# Antibody mutations at a helical face of an ANTAR domain-containing protein

Target, an ANTAR domain-containing protein from Streptomyces: MAEAARPVWSESRDGTALQELLKQRGCDGVDAVMVTMQVVGCGLAEAQEMFFAAPCRTAELSFHNAVMDGLERFQDDA

Starting antibody Fv: VH: QVQLVQSGAEVKKPGSSVKVSCKASGGTFTNYYMHWVRQAPGQGLEWIGRIELGDGGTNYNQKFKGRATITADKSTSTAYMELSSLRSEDTAVYYCARERTFPSYYLDYWGQGTLVTVSS VL: QIQLTQSPSSLSASVGDRVTITCSASSSVAAIYWYQQKPGKAPKAWIYYNSHLLSGVPSRFSGSGSGTDYTLTISSLQPEDFATYYCQQISNGLFTFGGGTKVEIK

Computed backbone of the complex, before any changes:
């Protein structure tokens, strides 16, 4: 995956274009974040930011927020 | 409902220190970073630093060169920021603000602010 | 250390105007976050991950941008929108705020 994605990043330096390619190729979730780290040469935090900031990942962001909100309610009640 | 309640206003002389508290309620205290941000009169926001409430790890704005010390007490759900060697330019409103540790990268709730006045 | 430059530093506009605020980073950032602050109040988180509105933020607000250049847009300015807006980024655990843009009634 990283080999196919490198040209998109190197030609554009566009995080949205990179995430669109990864989604088209079925690279999702943790795998997409890991490939982003490899291709961009960045840390985990930057890769997560690029992933969630991409418009194509809006559904994933919404799901992530719902899970985090649920975990906070559960922990508060414990 | 998350609340961050800060200690009251302080008047200090140059060369002294101030310690501002921020008591958190709502949510699990150890799942957050607590940040400190100040705002001088008529000026913008200036980040001081943060503490990871779960493990005590800190990051500081280099500008504060060891003058700022950020700490937390899990047993009281309270974070603290101490600023030493105060100068008149340290006069500002000091805010605490929280960030989720997984992953958010922004400050979702803010305290009401604490005015610290440093007068000669 | 990444610096964020907001422009304009202030603006005057009428109710109903379209308002655009820019935030330029000194080098590429992964995302920008926006805050609204009214006089005498703490800032409120407003937009996160460039373009996502926080709960309760009116749909007339939008955010966009990538790399070094980011914008916050108000499509039709309302009286409650007169405030100062700040952009923010994080890099290597270090937060940076822009200098702020004050939006005033004309």
């Amino acid at each position: 995956m990283a080999e196919a994605a490198r040209p998109v990043w190197s030609e554009s330096r566009d995080g949205t274009a990179l995430q669109e390619l990864l989604k088209q190729r079925g690279c999702d979730g943790v795998d997409a974040v890991m490939v982003t780290m490899q291709v961009v040469g960045c840390g985990l935090a930057e890769a997560q930011e690029m992933f969630f900031a991409a418009p194509c990942r809006t559904a994933e962001l919404s799901f992530h927020n719902a899970v985090m909100d649920g975990l906070e309610r559960f922990q508060d009640d414990a | 409902q998350v609340q961050l309640v800060q200690s009251g206003a302080e008047v200090k002389k140059p060369g002294s220190s101030v310690k501002v508290s921020c008591k958190a309620s709502g949510g699990t205290f150890t799942n957050y970073y607590m940040h400190w941000v100040r705002q001088a009169p008529g000026q913008g926001l200036e980040w001081i630093g943060r503490i990871e409430l779960g493990d005590g790890g800190t990051n500081y704005n280099q500008k504060f060169k060891g003058r700022a010390t950020i700490t937390a007490d899990k047993s009281t759900s309270t974070a603290y920021m101490e600023l030493s060697s105060l100068r008149s330019e340290d006069t500002a409103v000091y805010y605490c603000a929280r960030e989720r540790t997984f992953p958010s990268y922004y400050l979702d709730y803010w305290g009401q602010g604490t005015l610290v006045t440093v007068s000669s | 250390q990444i610096q964020l430059t907001q422009s304009p530093s202030s603006l005057s506009a009428s109710v109903g105007d379209r308002v655009t605020i820019t935030c330029s980073a000194s080098s590429s950032v992964a995302a920008i976050y926006w805050y609204q602050q009214k006089p005498g109040k703490a800032p409120k988180a407003w937009i996160y991950y460039n373009s996502h509105l926080l709960s309760g933020v009116p749909s007339r607000f939008s955010g966009s941008g990538s790399g070094t250049d980011y914008t916050l847009t108000i499509s039709s300015l309302q009286p409650e929108d007169f405030a100062t807006y700040y952009c923010q980024q994080i890099s290597n655990g270090l937060f940076t705020f822009g200098g702020g843009t004050k939006v005033e009634i004309k």

HC and LC denote the antibody's heavy and light chains, each numbered sequentially; residues without either label belong to the target. All structures and binding effects were computed, not measured.

The site lay across target helices. The LC gathered around Glu49 and the nonpolar side chains of Phe52, Ala53 and Leu61. HC CDR3 reached from Ala45 to the acidic pair Asp69 and Glu72, while HC CDR1 met Gln75 and Asp76.

## The LC around target Glu49

Round 1 combined LC Y49D and LC I90T. LC Tyr49 had rested against Glu49, Phe52, Ala53 and Leu61, while LC Ile90 only grazed Glu49. Once both mutations were made, the predicted interaction was severely undermined, and the starting Fv remained the working design. No reliable pose emerged. Trading a broad ring for a carboxylate beside Glu49 could have cost packing and added repulsion, although neither mutation was tested alone.

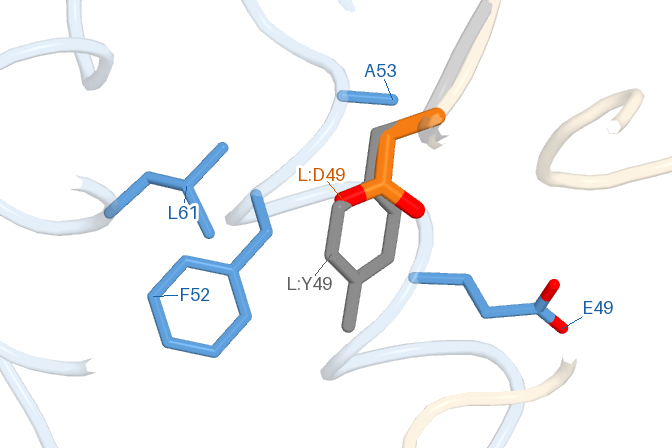
LC Y49D overlaid on the earlier pose, with the old side chain gray, the new one orange, and target Glu49, Phe52, Ala53 and Leu61 blue. The close-ups each come from a single predicted structure, whose polar contacts are dashed; the description keeps to bonds found in a majority of the models.

Round 2 paired LC Y49W, at that same packing position, with LC Y33M, where tyrosine had hydrogen-bonded to Glu49. When the pair was modeled, the complex was greatly destabilized, and both were dropped. The antibody's placement was uncertain. Methionine lacked the hydroxyl for that bond, and tryptophan may have been too bulky; either could have been responsible.

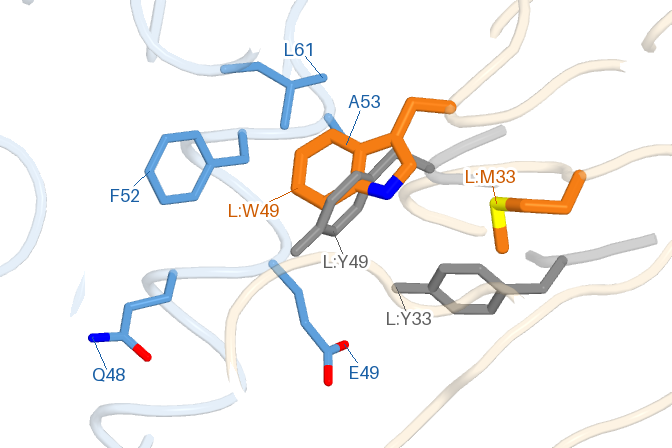
LC Y49W and LC Y33M beside target Gln48, Glu49, Phe52, Ala53 and Leu61.

## The CDR1 loops of both chains

Round 3 introduced HC G27Y, at a glycine whose backbone had hydrogen-bonded to Asp76. The variant, modeled with the target, was seemingly a weaker binder and was set aside. Its contacts could not be assigned. Glycine can adopt backbone angles that strain other residues, so tyrosine may have reshaped the loop.

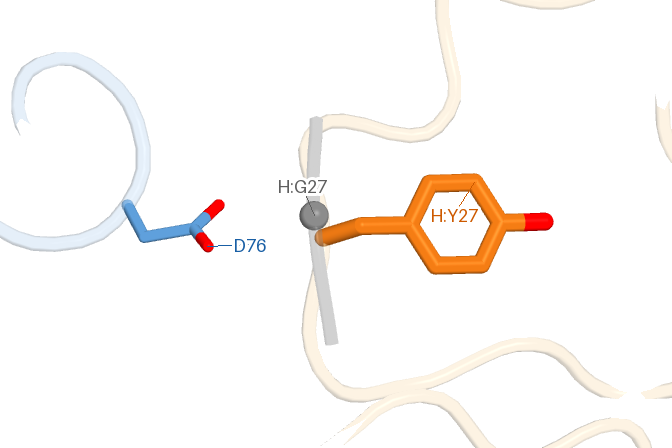
HC G27Y superimposed on the earlier pose near target Asp76.

Round 4 tested HC G26N with LC A31V. HC Gly26 had brushed Asp76, and LC Ala31 had sat against Glu49. With these substitutions made, the predicted interaction was weakened, and neither was kept. The model offered no dependable arrangement. A branched valine might have crowded Glu49, or the HC loop might have missed its flexible glycine.

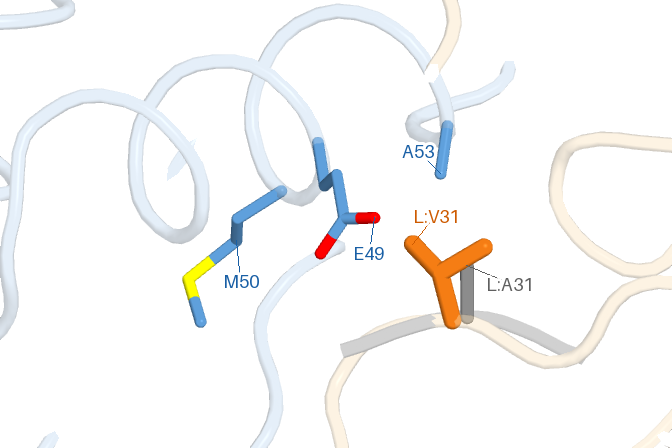
LC A31V with target Glu49, Met50 and Ala53.

## The CDR3 loops and LC CDR2

Round 5 joined HC Y105K to LC H52Y. HC Tyr105 had lain against Ala45 and Glu49 and hydrogen-bonded to Gln48; LC His52 had touched Thr58 and Leu61. When these were modeled, the complex was strongly destabilized, and the working design stood. No trustworthy contacts were available. Lysine's charge could suit Glu49, but its flexible chain would poorly replace a flat ring. Its effect could not be separated from that of the LC mutation.

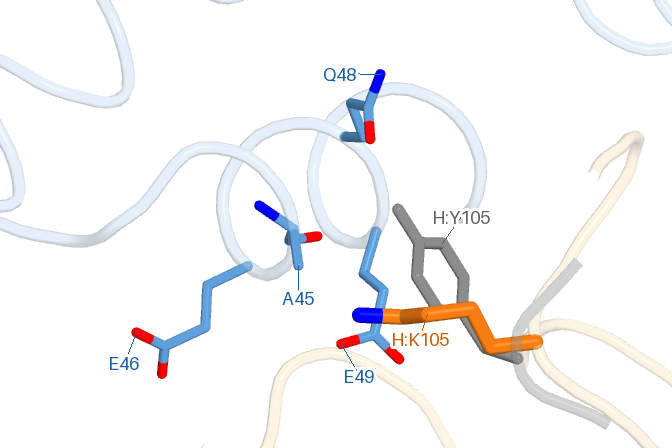
HC Y105K placed on the earlier pose among target Ala45, Glu46, Gln48 and Glu49.

Round 6 made LC I90Y alone, replacing the isoleucine that just reached Glu49. Modeled in the complex, this variant appeared to be a stronger binder and became the working design. LC Tyr90 now packed against Ala45. The longer aromatic side chain probably spanned a gap to the helix, where alanine's small methyl group left room for a ring.

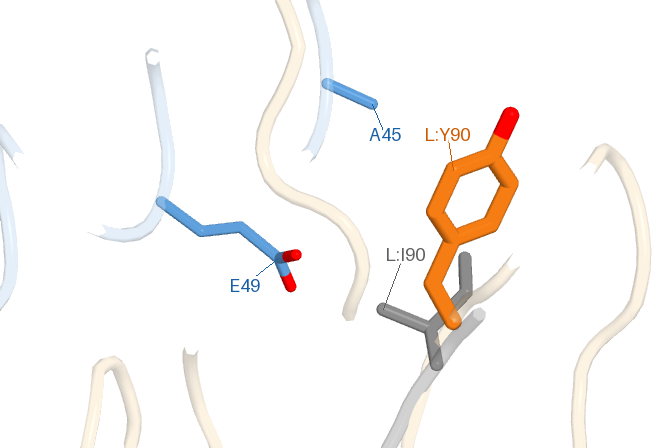
LC I90Y beside target Ala45 and Glu49.

Round 7 combined HC T28H with LC H52Y. In the working design, HC Thr28 hydrogen-bonded to Gln75, and LC His52 still lay against Thr58 and Leu61. Once both were replaced, the computed interaction was sharply undermined, and the pair was discarded. The binding geometry was unresolved. Loss of the threonine's bond and crowding by the larger LC ring were both plausible causes.

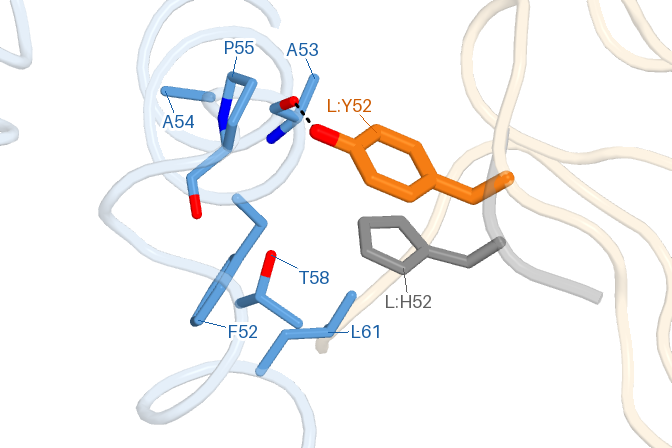
LC H52Y with target Phe52, Ala53, Pro55, Thr58 and Leu61.

Round 8 examined LC H52Y by itself, at the same contact with Thr58 and Leu61. When it was modeled, the complex was greatly destabilized, so histidine stayed. No credible pose showed why, but tyrosine may have been too long for this spot. The mutation could therefore have accounted for rounds 5 and 7, leaving the effects of its partners unknown.

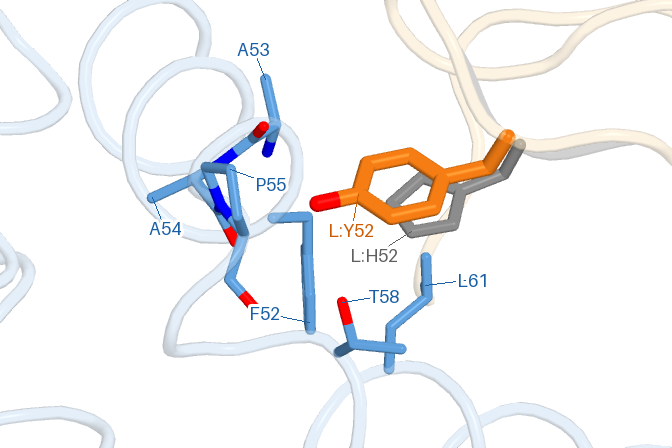
LC H52Y overlaid on the earlier pose near target Phe52, Ala53, Pro55, Thr58 and Leu61.

## Along the target helix from Leu61 to Glu72

Round 9 introduced HC R100S. The arginine had leaned on Met68 and formed salt bridges with Asp69 and Glu72. The modeled variant was seemingly a far weaker binder and was not retained. It could not be placed with confidence. Short, neutral serine presumably supplied neither the charge for the acidic pair nor the aliphatic stretch that had covered Met68.

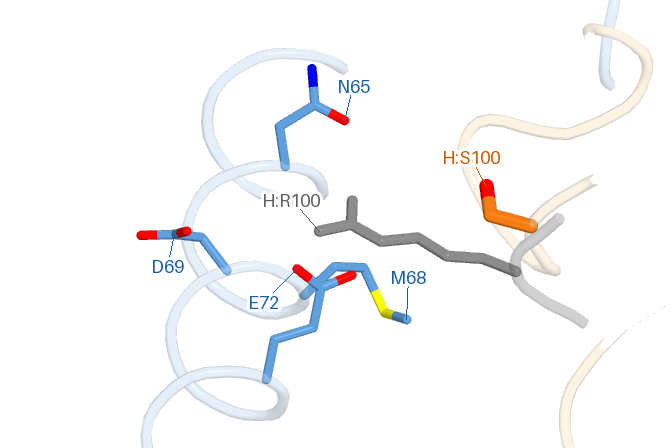
HC R100S facing target Asn65, Met68, Asp69 and Glu72.

Round 10 paired HC F102T with the framework mutation LC Y48L. HC Phe102 had packed against His64; LC Tyr48 had touched Leu61 and hydrogen-bonded to Asn65. Once both were made, the predicted interaction was strengthened, and they entered the working design. HC Thr102 formed a backbone hydrogen bond with His64, while LC Leu48 only skimmed Asn65. HC Pro103 gained contact with Gln48, and LC His52 lost Thr58. Smaller side chains may have let HC CDR3 settle differently, but neither mutation could be credited alone.

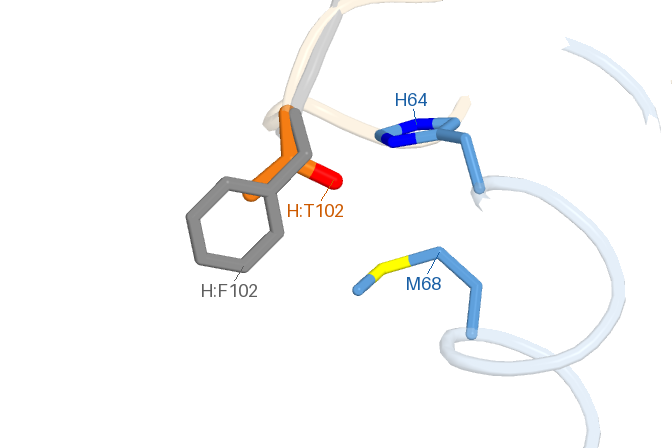
HC F102T beside target His64 and Met68.

Round 11 tested HC Y32W with LC A31G. HC Tyr32 had both packed against and hydrogen-bonded to Glu72, and LC Ala31 had contacted Glu49. When the two were modeled, the complex was heavily destabilized, and neither was adopted. The pose was indeterminate. Possible costs included the missing tyrosine hydroxyl, the bulkier indole and the loss of alanine's methyl group.

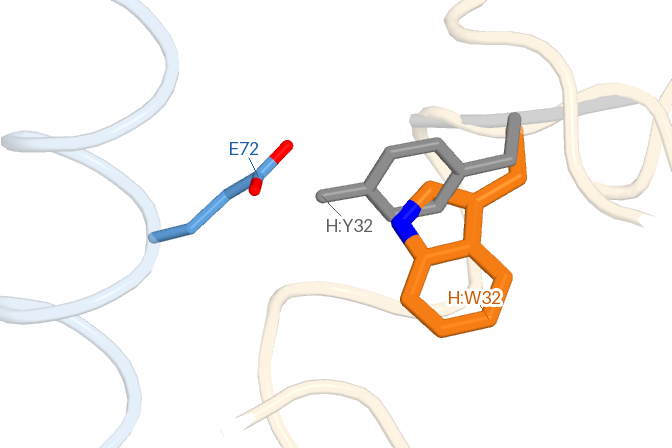
HC Y32W superimposed on the earlier pose next to target Glu72.

Round 12 made HC R100Y, at the arginine spanning Met68, Asp69 and Glu72. In the model, this variant seemed a much weaker binder, so arginine remained. No firm contacts could be read. With both a small and a large neutral replacement faring poorly, positive charge was probably what this position needed.

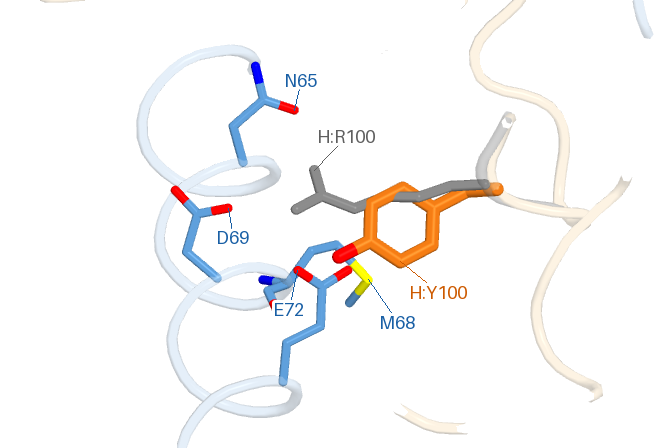
HC R100Y laid onto the earlier pose with target Asn65, Met68, Asp69 and Glu72.

Round 13 combined HC R98G and LC Y90L. HC Arg98 had formed a salt bridge with Glu72, and LC Tyr90 had covered Ala45. With both changed, the predicted interaction was severely undermined, and the working design was left as it was. No convincing pose was found. Glycine removed a complementary charge, and leucine may have fallen short of Ala45; their shares of the loss were unknown.

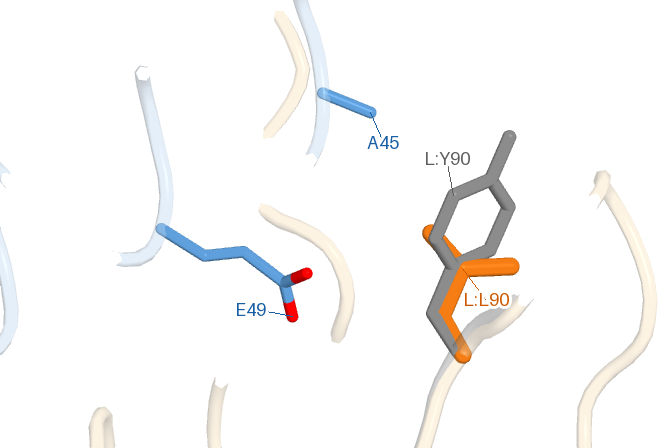
LC Y90L overlaid on the earlier pose near target Ala45 and Glu49.

Round 14 introduced HC G26Y and HC R98Y, replacing the glycine that grazed Asp76 and the arginine paired with Glu72. When these were modeled, the complex was greatly destabilized, and both were dropped. The pose shifted: HC Tyr26 lay against Glu72 and Asp76, but HC Tyr98 found no consistent partner. Backbone hydrogen bonds from HC Gln1 to Asp76 and HC Thr28 to Gln75 disappeared, as did the contact between HC Pro103 and Gln48. The new packing apparently could not offset these losses and the missing salt bridge.

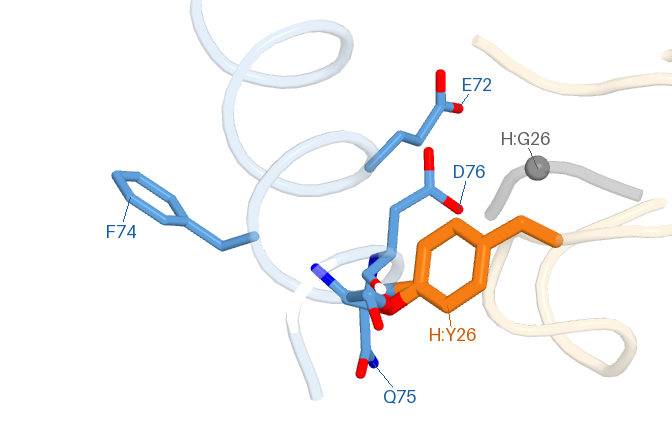
HC G26Y among target Glu72, Phe74, Gln75 and Asp76.

## Near target Gln48 and the edges of the site

Round 15 paired HC P103L with HC L107R. HC Pro103 had rested on Gln48, whereas HC Leu107 had no lasting target contact. The variant, modeled with the target, was seemingly a far weaker binder and was set aside. Its orientation remained uncertain. Removing proline's rigidity or putting a charge in place of leucine could have disturbed the shape of HC CDR3.

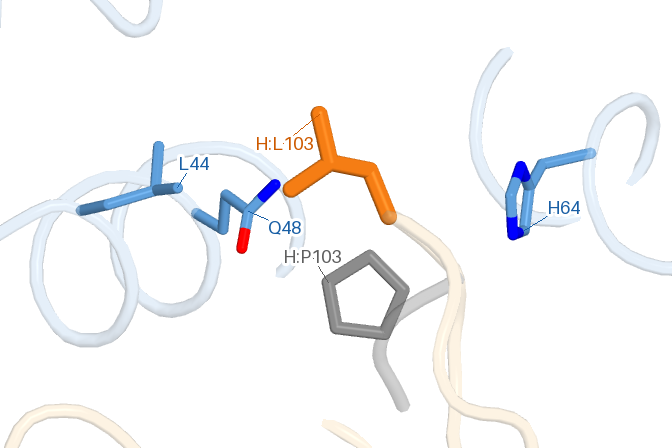
HC P103L placed on the earlier pose with target Leu44, Gln48 and His64.

Round 16 combined HC L53F and LC A30Y. HC Leu53 had made no persistent target contact, and LC Ala30 had touched Glu49. Once both were made, the computed interaction was strengthened, and the pair was carried forward. LC Tyr30 reached Glu46 and Met50, while HC Phe53 still lacked a steady partner. HC Gly27 and HC Phe29 gained backbone hydrogen bonds to Gln75, against which HC Phe29 also packed. Meanwhile HC Tyr32 lost Glu72, and HC Pro103 lost Gln48. A ring against methionine offered a plausible benefit, although HC Phe53 might have helped indirectly by repositioning HC CDR1.

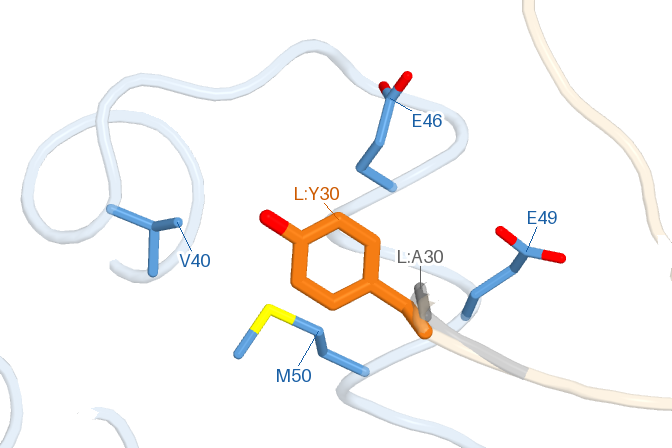
LC A30Y with target Val40, Glu46, Glu49 and Met50.

Round 17 tested HC T28W with HC R98K. HC Thr28 had hydrogen-bonded to Gln75 through both backbone and side chain, and HC Arg98 had paired with Glu72. When the two were modeled, the complex was destabilized, and neither was kept. HC Trp28 lay against Leu71 and Gln75, and HC Lys98 preserved the salt bridge. However, HC CDR1 lost its backbone bonds to Gln75, HC Phe29 stopped packing there, and HC Asp108 came close to the like-charged Glu72. Lost bonds and added repulsion probably outweighed the new packing.

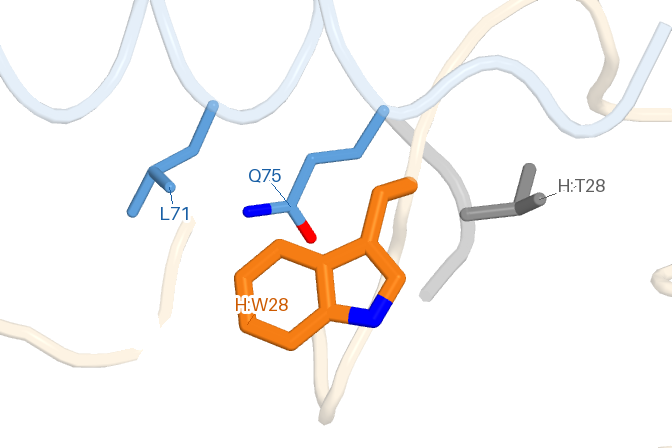
HC T28W beside target Leu71 and Gln75.

## The whole interface

The best design came from round 16 and was predicted to bind far better than the start, with a confidently modeled interface. It carried HC L53F, HC F102T, LC A30Y, LC Y48L and LC I90Y.

Final Fv: VH: QVQLVQSGAEVKKPGSSVKVSCKASGGTFTNYYMHWVRQAPGQGLEWIGRIEFGDGGTNYNQKFKGRATITADKSTSTAYMELSSLRSEDTAVYYCARERTTPSYYLDYWGQGTLVTVSS VL: QIQLTQSPSSLSASVGDRVTITCSASSSVYAIYWYQQKPGKAPKAWILYNSHLLSGVPSRFSGSGSGTDYTLTISSLQPEDFATYYCQQYSNGLFTFGGGTKVEIK

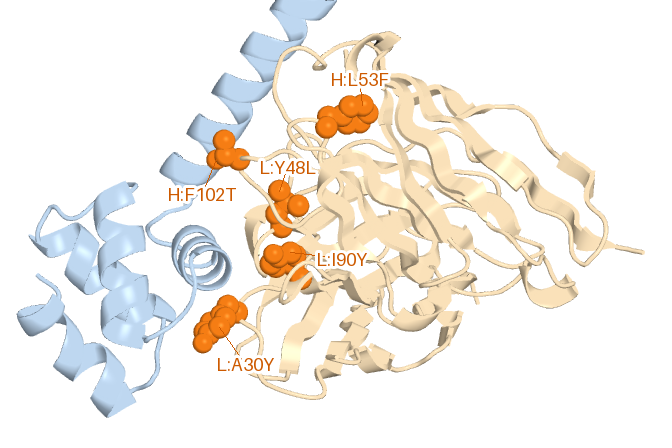
The final complex, with the target pale blue, the antibody pale orange and side chains that differed from the start as orange spheres.

The predictions favored positive charge facing Asp69 and Glu72, most clearly HC Arg100 and, on the evidence of paired mutations, HC Arg98. They also favored tyrosines along the stretch from Ala45 to Ala53: LC Tyr90 on Ala45, the only gain isolated to one mutation, together with LC Tyr30 on Met50 and the retained LC Tyr33, LC Tyr49 and HC Tyr105. Compact residues suited other spots, with LC His52 against Leu61, LC Ala31 against Glu49, and HC Gly27 and HC Thr28 hydrogen-bonding to Gln75. HC Thr102 and LC Leu48 were jointly preferred to the original aromatics.

The models most directly disfavored replacing HC Arg100 with a neutral residue, or LC His52 or HC Gly27 with tyrosine. Paired mutations also argued against placing an acid beside Glu49, disturbing HC Pro103 or HC Leu107, and exchanging the hydrogen bonds at Gln75 for bulk.